# Nanobody design against an HTH arsR-type domain-containing protein

The target is an HTH arsR-type domain-containing protein from Armatimonadota.

Target sequence: MNDIVLLGKALSDPTRVRILHALLHSDLCVCEMVDALELGQSTLSAHLQTIRQAGIVETSRRHKMVSYSLAEEARQLIAPIFRLSEPALSADHRLTRDCSRIQERLGLRSHGQCIYGPGQLDRGEDTKK

Starting nanobody (both chains are numbered sequentially): QVQLVESGGGLVQAGGSLRLSCAASGLTGFFYRRGWFRQAPGKEREFVAAIYSSNKTYYADSVKGRFTISRDNSKNTQYLQMNSLKPEDTAVYYCAADLYGSGYLAEDFDYWGQGTQVTVSS

A model of the two together, with the target as the first chain:
Amino acid sequence: MNDIVLLGKALSDPTRVRILHALLHSDLCVCEMVDALELGQSTLSAHLQTIRQAGIVETSRRHKMVSYSLAEEARQLIAPIFRLSEPALSADHRLTRDCSRIQERLGLRSHGQCIYGPGQLDRGEDTKK
Amino acid sequence: QVQLVESGGGLVQAGGSLRLSCAASGLTGFFYRRGWFRQAPGKEREFVAAIYSSNKTYYADSVKGRFTISRDNSKNTQYLQMNSLKPEDTAVYYCAADLYGSGYLAEDFDYWGQGTQVTVSS
């Protein structure tokens, strides 16, 4: 019973929905989430604490970076909710922008690990050809 | 509407190679995981290979060392390189993709292609 209440708390905020949507697509370093979601680091940390208290994510440290992933049991609970909402999510410009930026960060990893900190990227989408 | 379309199947002699492709359309994000399955006549569909957004890969024991799954995110396409083919590899091959990874089983993928025939002659 407590797990479902904490899950509800995790899902009850637009920013946390964006974070969970991102983590449904890939495991992410804090730096990748800050940059991709365009969130302040303190804001992201507060939301991640709520998500972590719900038992939804697992963390690991690699070098100076903290990486987040969805716990498998939590993924099985959350993914159906997002899948049922998928038509609306696919039409959402914020989530589309989030995914585009995440893909850019994933393409910049070295040996499967993030190597660029927050704000170290020049966004190619602003450059005309 | 997300659609998956396979190509690259055909007839090949044992010991030969084929490369299957699967193009995805209608997606505004990217898939958490992509996979290949196959089904021989009179048999159940079986798992062949999967690749995750992290680039982690998994293979069925029967294809390890011979098959390689890969992807090209810029083309929204996944590939299966099949080398050292055996008559036992004869099957319809299906690509699959899962947007959020809610699968309890290997076959719990959200989207499936229509299949492409691979025939390996002895």

All structures and binding effects here are model predictions, and experiments might show something different.

Trial 1. The binder's CDR3 changes from Y to L at position 100. In the starting design, which is the first reference, Y100 packs against target H21, L24, H25, A79, F82 and R83, hydrogen bonds to H21, and bonds through its backbone to R75. The prediction flags a large affinity loss. The variant has no reliable placement on the target, probably because leucine can neither fill the space of the ring nor replace its hydroxyl.

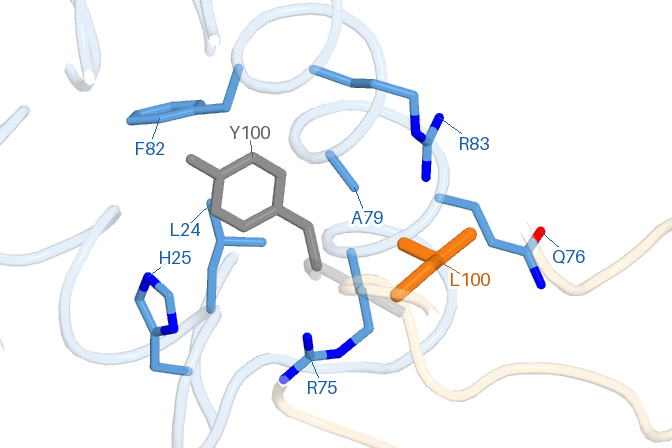
Y to L at position 100, laid onto the reference pose, with the old side chain gray, the new one orange, and target residues including L24, H25 and F82 blue. Each close-up shows one of several predicted models, with close polar atoms joined by dashes; some don't hold up in repeat predictions, and the text doesn't count them.

Trial 2. The mutation is Y to W at position 104 in CDR3, where the tyrosine only grazes target Q76. If it were made, binding would probably be about the same. Tryptophan does rest against Q76, but extra contact with this polar side chain seems to be worth little. The reference is unchanged.

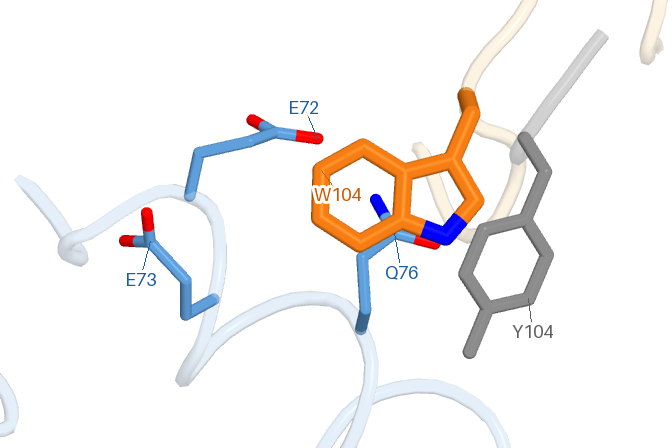
Y to W at position 104, with target E72, E73 and Q76.

Trial 3. The mutation is G to L at position 101 in CDR3, where the glycine lightly brushes target R75. In silico, affinity falls far below that of the reference. No dependable complex emerges. There may be no room for a side chain here, or the loop may need a backbone shape that glycine adopts most easily.

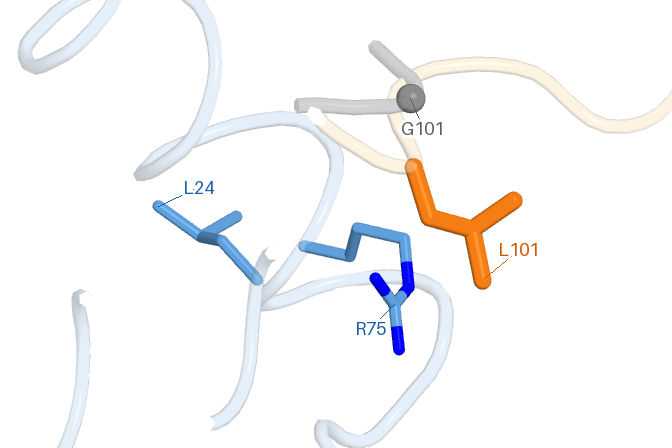
G to L at position 101, with target L24 and R75.

Trial 4. Two CDR3 mutations come together, L to K at position 99 and D to Y at position 110. Binder L99 lies against target H25 and E86, while binder D110 forms a salt bridge with target R83. Predicted affinity decreases sharply, and the binding geometry becomes uncertain. Losing the salt bridge or putting a charge at a packing position could be responsible, but the two effects cannot be separated.

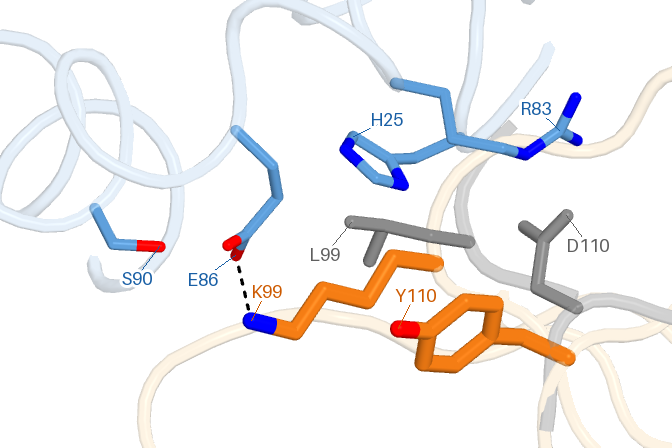
L to K at position 99 and D to Y at position 110, with target H25, R83, E86 and S90.

Trial 5. This trial pairs Y to W at position 32 in CDR1 with Y to L at position 104. Binder Y32 sits against target H25 and R75, and Y104 just reaches Q76. The pair is worth noting because it is predicted to impair binding severely. The model finds no convincing pose. Tryptophan might be too bulky at position 32, though neither mutation is tested alone.

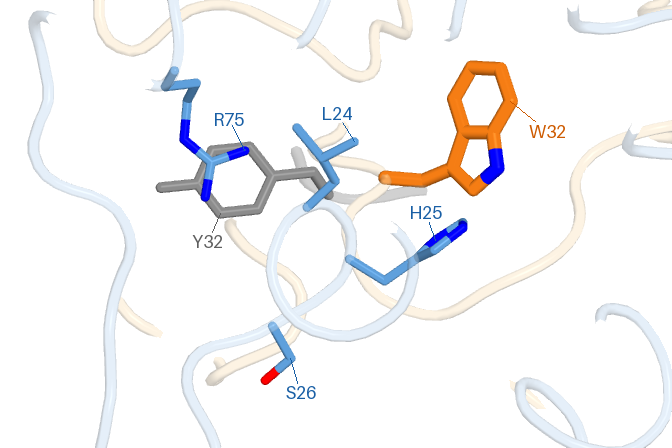
Y to W at position 32, laid onto the reference pose, with target L24, H25, S26 and R75.

Trial 6. The mutation is G to T at position 101, the glycine that skims target R75. Introduced into this binder, it is a major setback for predicted binding. The complex is again poorly defined. Threonine is smaller and more polar than leucine, so the problem appears to go beyond large or greasy side chains.

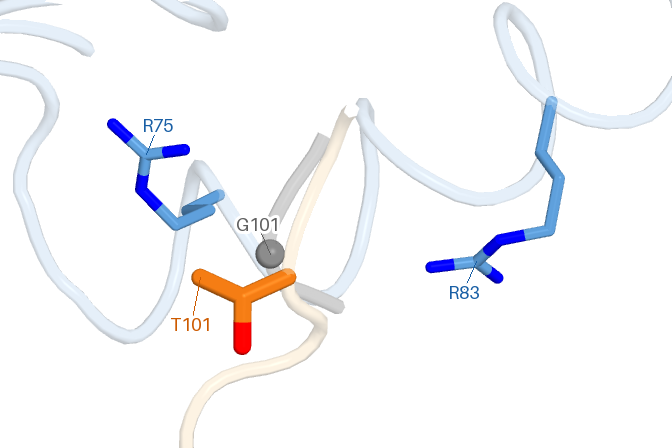
G to T at position 101, with target R75 and R83.

Trial 7. The mutation is S to P at position 53 in CDR2, where the serine hydrogen bonds to the backbone of target H25. The model flags a steep drop in affinity and cannot place the binder with confidence. Proline restricts the backbone and has no amide hydrogen, so it may distort CDR2.

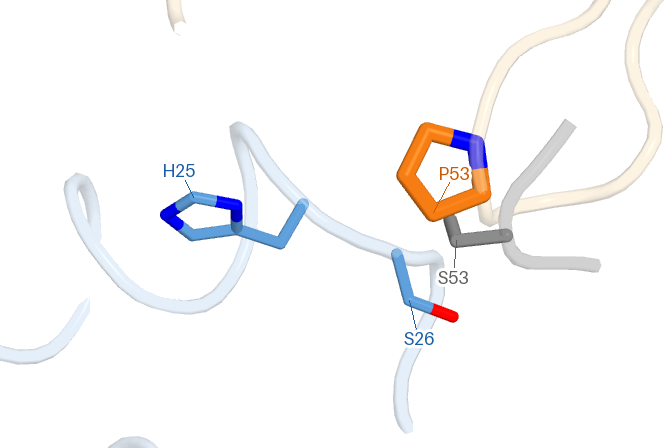
S to P at position 53, with target H25 and S26.

Trial 8. The mutation is S to Y at position 53, replacing the same serine bonded to the backbone of target H25. If it were made, binding would probably be improved, and this variant becomes the reference. Y53 packs against target H25, S26, C99, I102, Q103 and L106, hydrogen bonds to the backbone of C99, and bonds through its own backbone to Q103.

Binder F30, which previously covered this patch, gives up its packing on target H25, S26 and I102 and picks up S100. Binder N73 gains a hydrogen bond to target Q103, and binder Y100 gains one to target E86. The likely benefit is that a larger side chain lets CDR2 share a partly hydrophobic surface with CDR1.

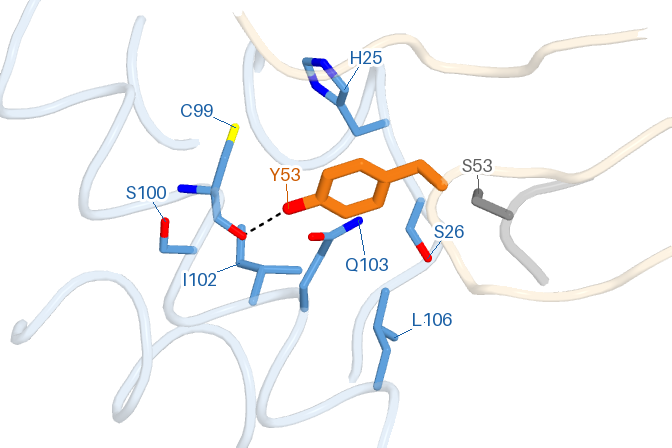
S to Y at position 53, with target H25, S26, C99, S100, I102, Q103 and L106.

Trial 9. On the new reference, Y to A at position 32 is combined with G to P at position 101. Binder Y32 contacts target H25 and R75, and G101 grazes R75 and Q76. Computed affinity declines heavily. A32 makes no lasting contact, while the backbone of P101 bonds to R75.

Elsewhere, binder F30 loses its backbone bond to target H25, and binder Y53 leaves target S26 and L106. New contacts, from binder S54 to target L106 and from the Y100 backbone to target R83, apparently do not compensate. Either mutation could be behind this rearrangement.

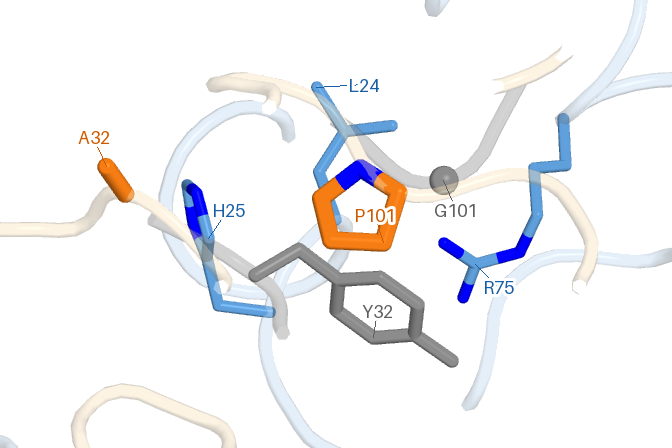
Y to A at position 32 and G to P at position 101, with target L24, H25 and R75.

Trial 10. The sole mutation is G to P at position 101, beside target R75 and Q76. Modelled affinity decreases greatly relative to the reference. P101 packs against target L24 and makes a backbone bond to R83, but binder Y32 and the Y100 backbone both lose target R75, and Y53 loses target S26. Proline seems to shift the loop at its neighbors' expense. It is enough for a large loss, so trial 9 says little about alanine at position 32.

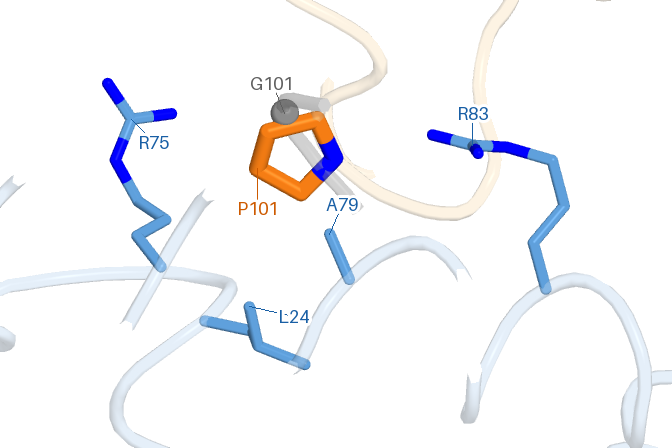
G to P at position 101, with target L24, R75, A79 and R83.

Trial 11. The mutation is G to F at position 29 in CDR1, where the glycine has no persistent contact with the target. It is of interest because it is expected to weaken binding badly. No trustworthy pose remains, and the glycine's contacts offer no explanation. It may help shape the loop that presents binder F30.

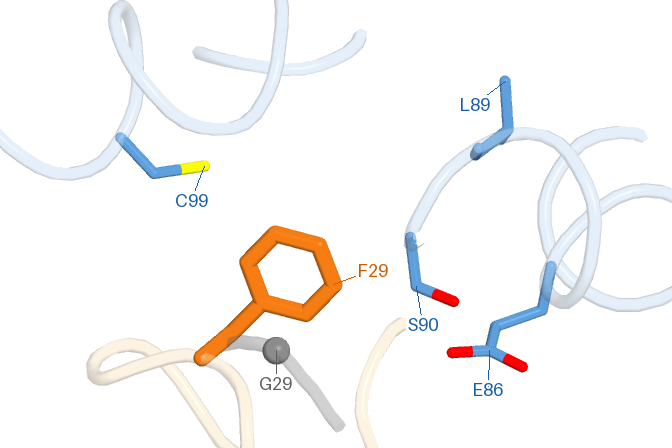
G to F at position 29, with target E86, L89, S90 and C99.

Trial 12. The mutations are Y to L at position 53 and Y to R at position 104. Binder Y53 covers target H25, S26, C99, I102, Q103 and L106, with hydrogen bonds to C99 and Q103, and binder Y104 now lies against target Q76. Together they are a predicted improvement for binding, and both are carried into the new reference.

L53 keeps only target H25 and L106, and R104 hardly reaches Q76. Binder T28 gains packing on target S90, while binder Y100 stops packing on target E86 and binder G103 loses a backbone bond to target Q76. These mostly reduced contacts do not explain the gain, and neither mutation can be credited alone.

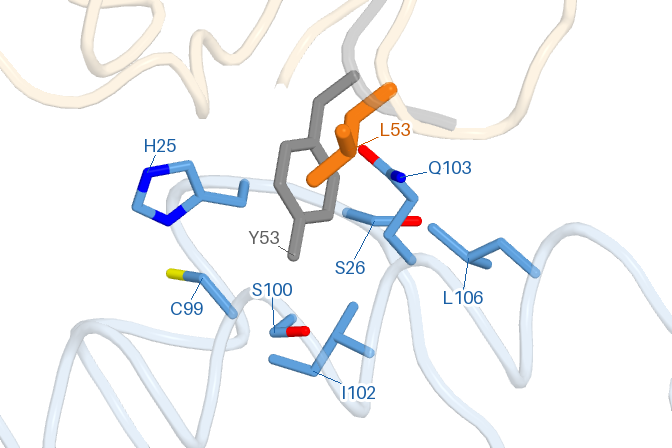
Y to L at position 53, with target H25, S26, C99, S100, I102, Q103 and L106.

Trial 13. G to F at position 29 is applied to the new reference, in which the glycine still has no stable target contact. The prediction flags a large affinity loss, with no settled pose. The same result on two backgrounds suggests that CDR1 accommodates this bulky ring poorly.

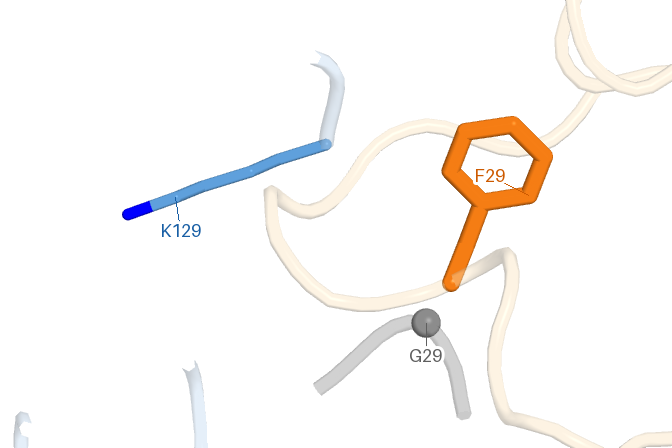
G to F at position 29, with target K129.

Trial 14. G to F at position 29 is combined with Y to A at position 32. Binder G29 makes no regular contact, whereas Y32 rests on target H25 and R75. If both were made, binding would probably be seriously compromised. The binder's placement is unresolved, as with F29 alone, so the effect of the alanine remains unknown.

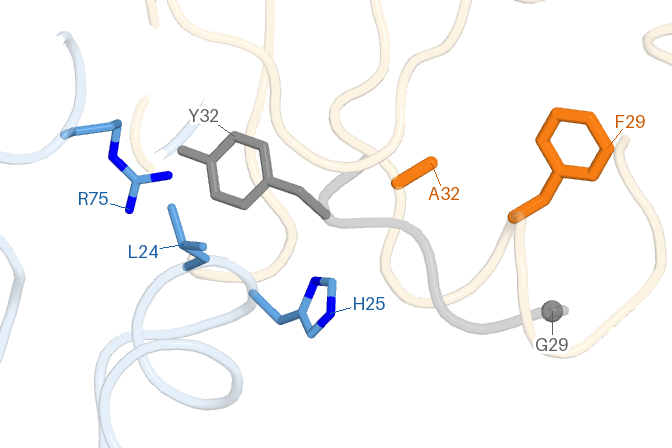
G to F at position 29 and Y to A at position 32, with target L24, H25 and R75.

Trial 15. CDR3 receives D to I at position 98 and G to P at position 101. Binder D98 has no consistent target contact, and G101 brushes target R75 and Q76. In silico, affinity drops well below that of the reference. No credible complex forms. Given trial 10, the proline could account for this without any contribution from the isoleucine.

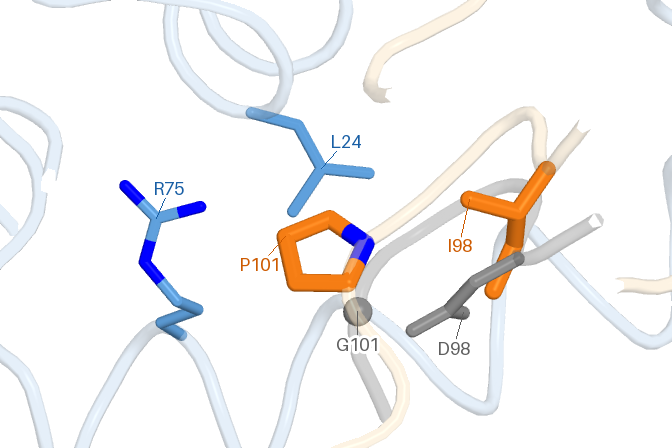
D to I at position 98 and G to P at position 101, with target L24 and R75.

Trial 16. G to P at position 101 is made alone on the current reference, where the glycine lightly contacts target R75 and Q76. Predicted affinity decreases sharply, and the pose is indeterminate. Leucine, threonine and proline all fare poorly here, which points to a need for glycine's small size or backbone freedom.

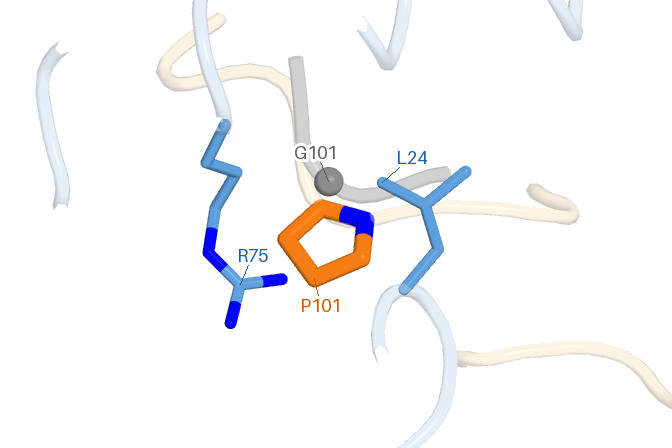
G to P at position 101, with target L24 and R75.

The best design overall comes from trial 12 and differs from the start by S to L at position 53 and Y to R at position 104. Its predicted binding is far better than that of the start, and its modelled interface is moderately confident.

Final sequence: QVQLVESGGGLVQAGGSLRLSCAASGLTGFFYRRGWFRQAPGKEREFVAAIYLSNKTYYADSVKGRFTISRDNSKNTQYLQMNSLKPEDTAVYYCAADLYGSGRLAEDFDYWGQGTQVTVSS

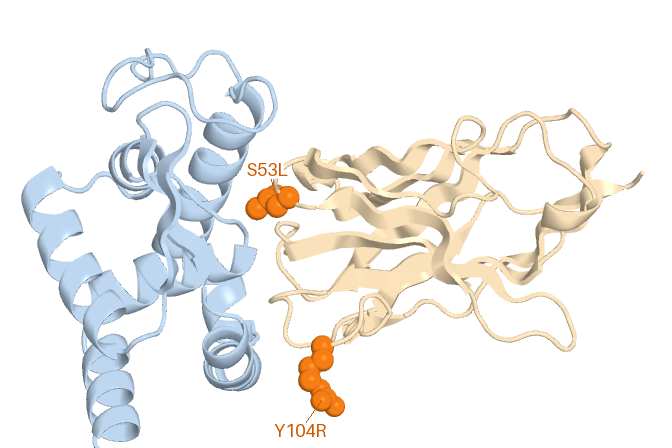
The whole final complex, with the target pale blue, the binder pale orange, and the side chains that differ from the start as orange spheres.

Against this target, the predictions favor tyrosine over leucine at binder position 100. In the final model it packs among target H21, L24, H25, A79, F82 and R83 and hydrogen bonds to R75 and E86. Around it, binder Y32 lies against target H25 and R75, L99 against E86, and S102 bonds to Q76 and R83, while the acidic D110 pairs with R83. None of these supporting residues is tested alone.

On the neighboring patch, the predictions favor a sizeable side chain with a hydrophobic surface at binder position 53, either tyrosine or, together with R104, leucine, against target H25 and L106. Binder F30 covers target C99, S100 and Q103 and bonds through its backbone to H25, and framework N73 bonds to Q103. Binder position 104 appears more tolerant, with no evident reward for a larger ring. The predictions favor keeping the binder's glycines at 29 and 101, although they hardly touch the target, and avoiding proline at 53 and 101.